# A Nanobody on a Lysine-Rich Face of LolB

The target is LolB, an outer-membrane lipoprotein, here from Hydrogenothermaceae; the sequence shown may be one domain of it. LolB helps seat lipoproteins in the bacterial outer membrane.

Target sequence: MVRILLTLIICFSINYSCSVKKQTCETNLDKIFLNEKPKNLKIKGTAYIKSTPVLFLFKQSKLKIFTPFGKKIGEFDKNLITKELSFIKELPITLEEILTAKIYKNNISKISCENGYTVLRKNNINFYIKNSKIKYIKWKNYKIEYSYNFSKVSIIKLYNKDKVLLKIYLK

The binder is a nanobody, a single antibody domain that makes contact mainly through three loops, CDR1, CDR2 and CDR3.

Starting binder sequence: EVKLVESGGGLVQPGGSLRLSCAASGSSTILLEMGWYRQTPGKQRDLVADIEIDGSTDYGDSVKGRFTISRDNTKNTVYLQMNSLKPEDTAVYYCYGIDLPLNDYWGQGTQVTVSS

Here is the predicted structure of the unmutated complex.
């Protein structure tokens, strides 16, 4: 109560043109949606698990992983998932959505505005959107953070709490 | 720098066969992926087939069952065997490659014409 009264008194005492800052969030979300599954989607890059680099190719909904010398070390299956990365199979979001930073327009339960981000809730995941781009994703204790070069995703970081589990550099 | 050089294009009658080759040269080692795209005038390049360093293959829907991609890693060379050719297969065929640093490379293209 005292804090509210002091705020009102200060506004009236200093200047009578005290303005209330309106919080605005982006309302046009067309650029973050995938319309249909892309037919010829091919995504490639380098992923760092801890300090160990691997090369990857993602196409036809399959992730193939190679050493930096080109030796195949697997497809995405349980044999290649370390204990720290096993949560990737539990995420209610596809690899193509993660790697493109775009989502299918289904199962959206809420859209809100928080600290200048449009927050979209889909499948119990929160998507934080600014400048027509998904900036980061939160699910349970996990966060996915995106860096962009122009309109294209360039870096993806996966966190558990504050620990970086996976760093992906897209080509 | 990797350089891709195509060969084996030409004119063939419908129902005929052609074999395309593409050799990679330069300072690079074995390519992570090699393949073929094709383009008709006024259209985008379409995937024909690709083959990864481990021998895994992918084909475009319109060529499945008729075309076979293969590679010889000792020669850093990719081959495309094209059987049961149709007039709609007429295009410029481009060799394509990805090296270990994940850079993309394109050949200059070779014309394939299927006509009676």

Residues are numbered sequentially along each chain as shown, not by an antibody scheme. Nothing here was measured at the bench: every structure, contact and change in affinity is a computed prediction.

The starting design sits on a face of the target where lysines surround a few greasy side chains. In CDR1, binder L32 packs on target L57 and F66, while E33 forms salt bridges with K42 and K59. In CDR2, D50 pairs with the same two lysines, E52 with K59 and K64, and D54 with K72; I53 rests on F66 and G70, S56 hydrogen-bonds to K64, and D58 lies on Q60. In CDR3, I98 packs on K44, L100 on F69, and L102 on G45 and K171. The backbones of P101 and L102 hydrogen-bond to K171 and K44, and D104 forms a salt bridge with K44.

## Trial 1: T57A

The substitution replaces a small polar residue in CDR2 with a smaller, nonpolar one. T57 has no steady contact with the target.

It is through T57A that the binder is modified, and its predicted affinity for the target rises. The substitution is carried forward.

A57 touches nothing steadily either. The changes are nearby: binder E52 now packs on F66 and pairs with K72 instead of K59, while L32 leaves L57. The smaller side chain may let CDR2 settle differently, but the contacts do not establish this.

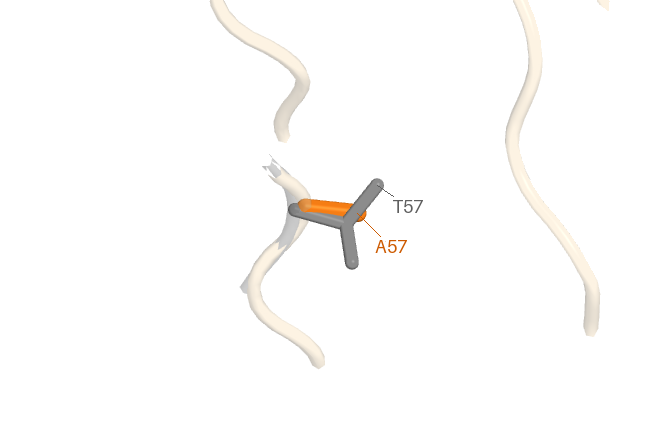
T57A in close-up, with the old side chain gray and the new one orange; no target residue is near enough to be drawn. Only one of the repeated predictions is pictured each time, with dashes for its possible hydrogen bonds; the text follows the consensus of the predictions, so the two can differ.

## Trial 2: L32Y

The substitution puts a larger aromatic residue, with a hydroxyl group, in CDR1. In the working design, L32 packs on target F66 and G70.

The L32Y variant of the binder loses affinity, according to the prediction. The working design keeps L32.

Y32 is hardly idle: it packs on L57 and F66 and hydrogen-bonds to K64. Yet binder E52 gives up F66 and K72, returning to K59. The bulkier ring probably disturbs its neighbors by more than its own contacts repay.

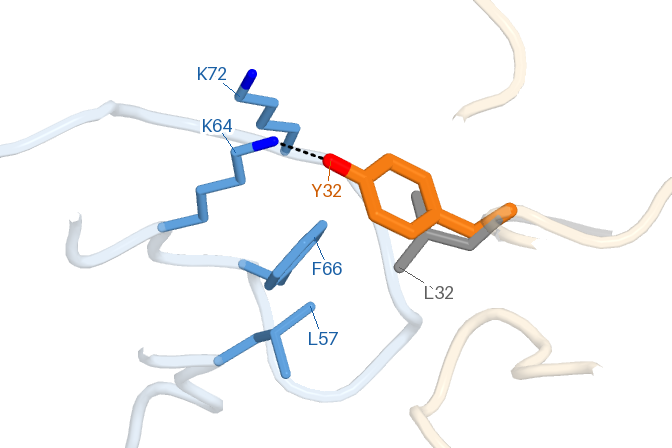
L32Y in close-up, with target residues L57, K64, F66 and K72.

## Trial 3: L32P, L100H, L102K and D104E

One substitution falls in CDR1 and three in CDR3. L32 packs on F66 and G70, and L100 on F69. L102 packs on K44, G45 and K171, with a backbone hydrogen bond to K44, and D104 forms a salt bridge with K44.

For the variant L32P, L100H, L102K and D104E, the computed verdict reads: binder likely far looser than the working design. None of the four is kept.

The model finds no placement it can trust, so there are no new contacts to interpret. One plausible contributor is K102, which brings a positive charge to a spot flanked by target lysines, but the four changes cannot be separated here.

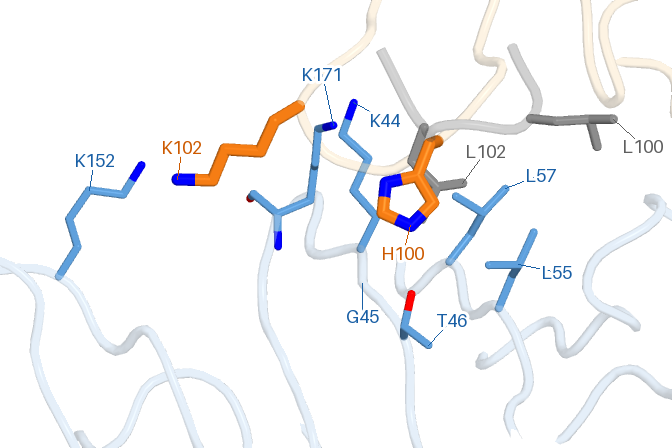
L102K and L100H in close-up, with target residues K44, G45, T46, L55, L57, K152 and K171.

## Trial 4: D58N and L100I

D58, in CDR2, forms a salt bridge with target K64 but also lies near E75, a like charge. L100, in CDR3, packs on F69. The first substitution removes a charge; the second only rearranges a greasy side chain.

If we introduce D58N and L100I, what we will see, by prediction, is much looser binding. Both are set aside.

N58 keeps only a faint contact with K64, and I100 brushes L55, P68, F69 and G70 without settling on any. Isoleucine's different shape may suit this patch less well than leucine's, though the pair leaves the blame undivided.

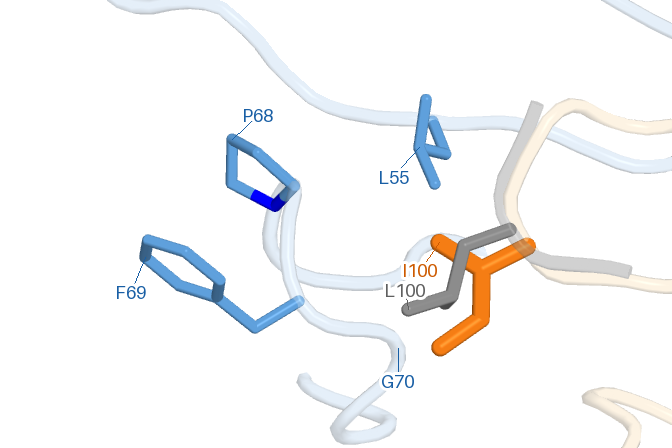
L100I in close-up, with target residues L55, P68, F69 and G70.

## Trial 5: T29V and E52D

T29, in CDR1, has no steady contact. E52, in CDR2, forms salt bridges with K64 and K72, packs on both and on F66, and lies near the like charge of E75. E52D keeps the negative charge on a shorter side chain.

Affinity annotation (T29V with E52D), as predicted: improvement over the working design. Both substitutions are carried forward.

V29 still touches nothing steadily. D52 retains both salt bridges and its packing on K72, but gives up F66, which binder I53 now covers. The shorter acid may hold the lysines while leaving room for its neighbor, although T29V could also contribute.

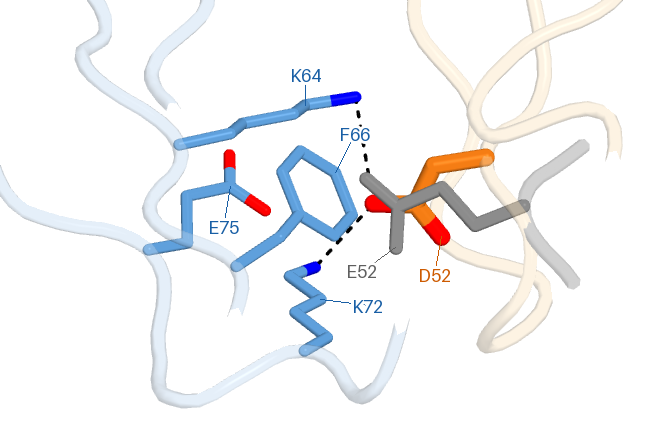
E52D in close-up, with target residues K64, F66, K72 and E75.

## Trial 6: D52N, I98V, L100Y and D104F

D52 forms salt bridges with K64 and K72, and D104 with K42 and K44. I98 packs on L57, and L100 on P68 and F69. The set removes two negative charges, trims I98 and enlarges residue 100.

It is through D52N, I98V, L100Y and D104F that the binder is modified, and its predicted affinity for the target falls steeply. The working design stands.

No dependable pose emerges, so the new side chains cannot be assigned contacts. The loss of two acids that face lysines is a likely part of the cause, but the individual shares are unknown.

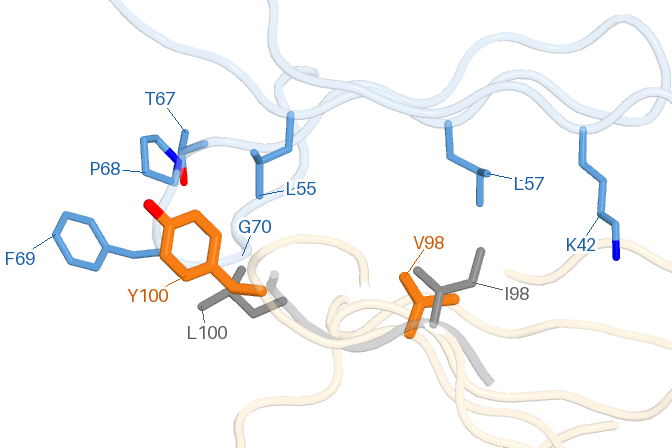
L100Y and I98V in close-up, with target residues K42, L55, L57, T67, P68, F69 and G70.

## Trial 7: D54A and D58N

Both substitutions remove a negative charge from CDR2. D54 packs on K72. D58 forms salt bridges with K62 and K64 and sits near E75.

The D54A and D58N variant of the binder keeps its affinity, as far as the prediction can tell. With no gain to show, it is not adopted.

A54 still packs on K72, and N58 hydrogen-bonds to K62. Losing the attraction to lysine at residue 58 may be offset by easing the repulsion from E75. Since D58N is tolerated here, the loss in trial 4 leans toward L100I, though the background has changed since then.

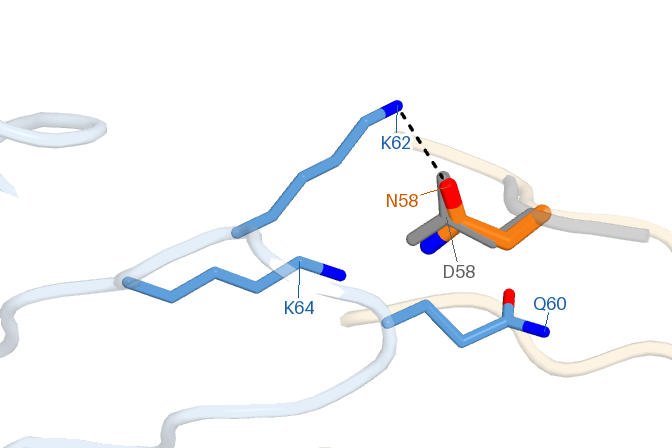
D58N in close-up, with target residues Q60, K62 and K64.

## Trial 8: Y59D and L102F

Y59, in CDR2, only grazes Q60. L102, in CDR3, packs on G45 and K171 and holds K44 through a backbone hydrogen bond. The pair adds a negative charge at one site and an aromatic ring at the other.

For the variant Y59D and L102F, the computed verdict reads: binder likely looser than the working design. Neither is kept.

D59 has no steady contact. F102 keeps the backbone bond and spreads over K44, G45, L55, F56 and K171, yet binder I53 loses F66. The larger ring may gain its contacts at the expense of the fit elsewhere, but the pair does not prove it.

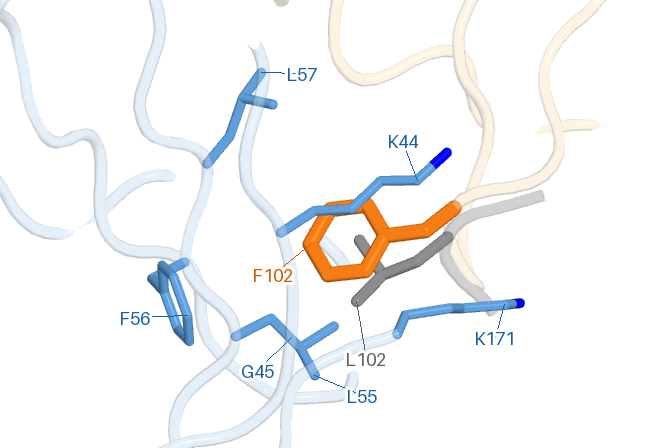
L102F in close-up, with target residues K44, G45, L55, F56, L57 and K171.

## Trial 9: D58S and L102F

The phenylalanine at 102 is tried again, now with D58S. D58 forms salt bridges with K62 and K64 near E75; L102 has the same contacts as before.

If we introduce D58S and L102F, what we will see, by prediction, is far looser binding. The working design is unchanged.

S58 barely reaches K62, while F102 again packs widely, on K44, G45, L55 and K171. Binder I53 loses F66 and I98 loses L57. Serine, short and uncharged, probably cannot replace aspartate's hold on the lysines, but L102F may share the blame.

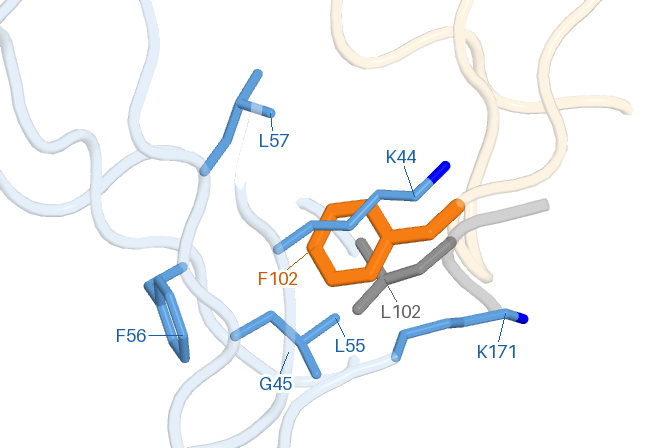
L102F, from the pairing with D58S, in close-up, with target residues K44, G45, L55, F56, L57 and K171.

## Trial 10: E33L, D54A, P101S and N103S

E33, in CDR1, packs on L57 and forms salt bridges with K59 and K64. D54 packs on K72. In CDR3, P101 makes a backbone hydrogen bond to K171, and N103 also hydrogen-bonds to K171.

Affinity annotation (E33L, D54A, P101S and N103S), as predicted: improvement over the working design. All four are carried forward.

L33 keeps L57 but gives up both salt bridges. A54 still packs on K72, S101 keeps its backbone bond, and S103 has only loose contact with K44 and K171. Binder L102 now also reaches L55. A greasy side chain may suit L57 better than a charged one, but the gain belongs to the group.

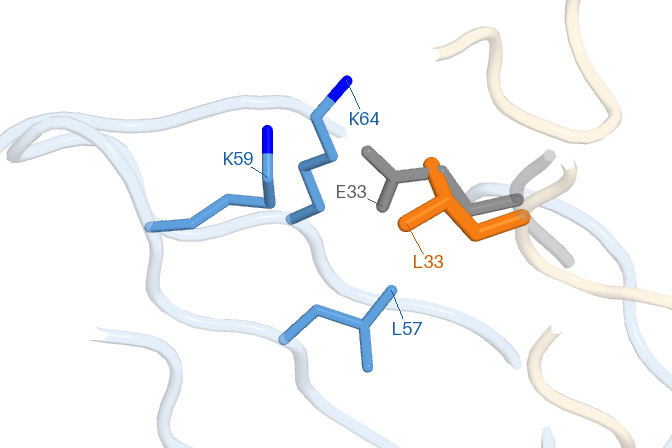
E33L in close-up, with target residues L57, K59 and K64.

## Trial 11: Y96P and L102Y

Y96, in CDR3, has a slight contact with K42. L102 packs on K44, G45, L55 and K171 and makes its backbone hydrogen bond to K44.

It is through Y96P and L102Y that the binder is modified, and its predicted affinity for the target drops sharply. Both are rejected.

P96 touches nothing steadily. Y102 keeps the packing, and its side chain hydrogen-bonds to the backbone of G45 and F56, but the backbone bonds from residues 101 and 102 disappear. Rigid proline may disturb the loop, though the larger residue at 102 could do so too.

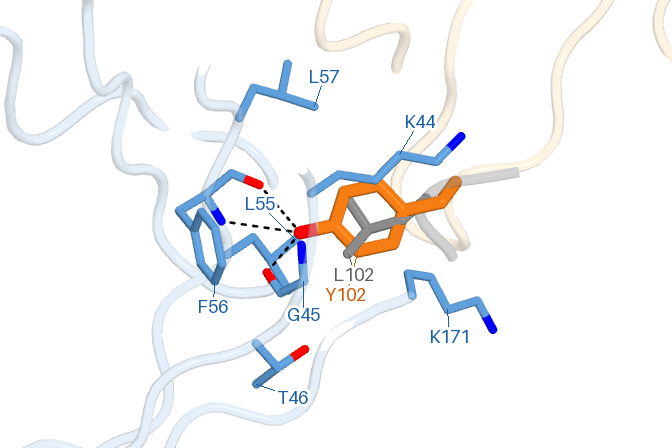
L102Y in close-up, with target residues K44, G45, T46, L55, F56, L57 and K171.

## Trial 12: L33Y, D52I, S56V and L102D

L33 packs on L57; D52 forms salt bridges with K64 and K72; S56 hydrogen-bonds to E75; and L102 packs on K44, G45, L55 and K171, with its backbone bonded to K44.

The L33Y, D52I, S56V and L102D variant of the binder loses a great deal of affinity in the prediction. The working design remains as it was.

Again the model offers no reliable pose. Isoleucine at 52 cannot pair with lysines, which probably hurts, but the result cannot be divided among the four.

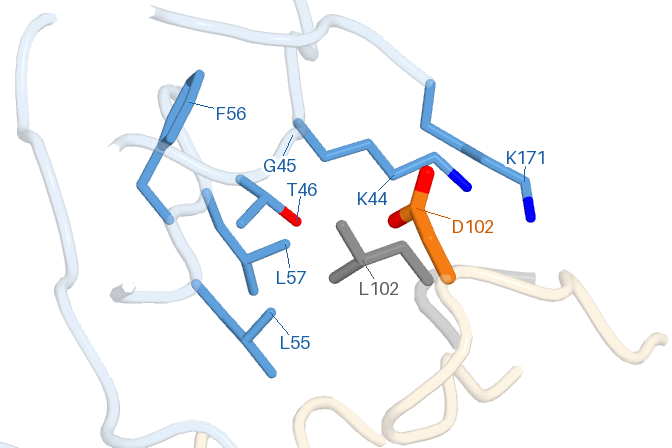
L102D in close-up, with target residues K44, G45, T46, L55, F56, L57 and K171.

## Trial 13: S103I

The substitution exchanges a small polar residue in CDR3 for a larger greasy one. S103 lies loosely against K44 and K171.

For the variant S103I, the computed verdict reads: binder likely on par with the working design. S103 stays.

I103 has only a light contact with K171. With so little held before or after, the side chain here probably matters little.

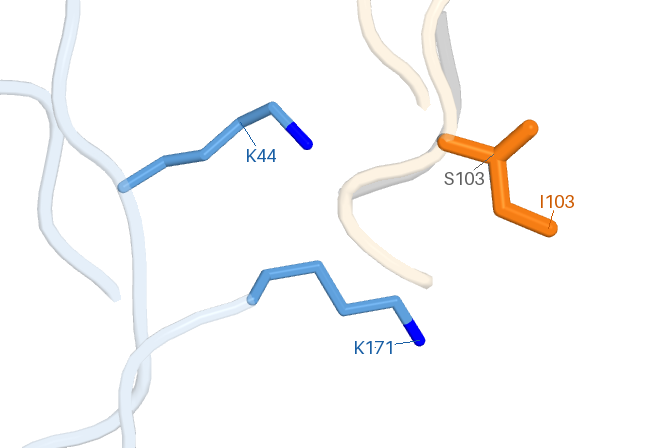
S103I in close-up, with target residues K44 and K171.

## Trial 14: L102K

This substitution tests lysine at 102 alone. L102 packs on K44, G45, L55 and K171, and its backbone bonds to K44.

If we introduce L102K, what we will see, by prediction, is far looser binding. L102 is retained.

K102 keeps the backbone bond but loses all the packing, and the backbone bond from S101 to K171 goes too. New contacts from binder Y37 and Y96 to K59, and from L100 to L55, do not make up for this. A positive charge is probably repelled by K44 and K171.

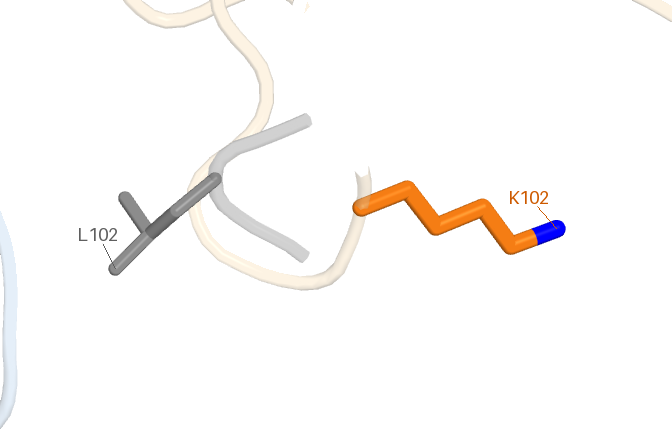
L102K in close-up, with the old side chain gray and the new one orange; no target residue is near enough to be drawn.

## Trial 15: D50W

The substitution replaces a small acid in CDR2 with a large aromatic residue. D50 forms a salt bridge with K59.

Affinity annotation (D50W), as predicted: steep decline from the working design. D50 is kept.

No trustworthy pose is found for W50. Tryptophan cannot supply the negative charge that pairs with K59, and its bulk may also be hard to fit.

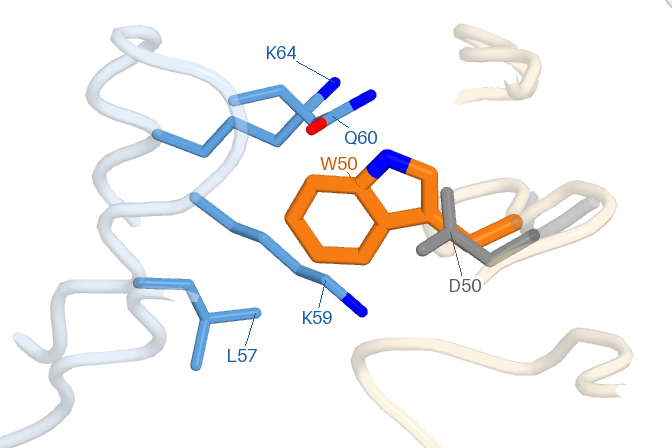
D50W in close-up, with target residues L57, K59, Q60 and K64.

## The final design

The best design overall is the one reached in trial 10. It carries T29V, E33L, E52D, D54A, T57A, P101S and N103S, and is predicted to bind far more tightly than the starting design.

Final binder sequence: EVKLVESGGGLVQPGGSLRLSCAASGSSVILLLMGWYRQTPGKQRDLVADIDIAGSADYGDSVKGRFTISRDNTKNTVYLQMNSLKPEDTAVYYCYGIDLSLSDYWGQGTQVTVSS

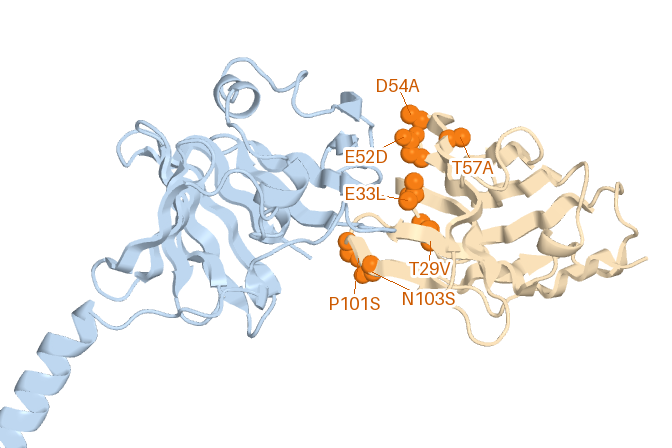
The whole final complex, with the target pale blue, the binder pale orange and the side chains that differ from the start shown as orange spheres.

## What this target wants from a binder

The predictions favor a binder that sets a few acids against the target's lysines and leucine or isoleucine against its greasy patches. Position 102 is the clearest case. Leucine packs there among K44, G45, L55 and K171; lysine alone costs much affinity, and phenylalanine, tyrosine and aspartate appear only in losing combinations. More contact at this site does not mean tighter predicted binding.

Acids matter most where they meet lysines. D50 pairs with K59, and tryptophan there is strongly disfavored. At 52, aspartate serves K64 and K72, while asparagine and isoleucine occur only in losing groups. D104 answers K44, though its replacements were never tested alone. Position 58 is more forgiving: aspartate works, asparagine is tolerated in one pairing, and serine looks risky. E75 lies close by, so extra negative charge is not automatically welcome.

Among the greasy positions, leucine is favored over tyrosine at 32. Leucine at 33 and 100 and isoleucine at 98 fit the contacts, but the evidence comes from combined substitutions. Positions 54 and 103 appear tolerant of change. What to avoid above all is positive charge at 102, the loss of acids that face lysines, and bulk that upsets neighboring contacts.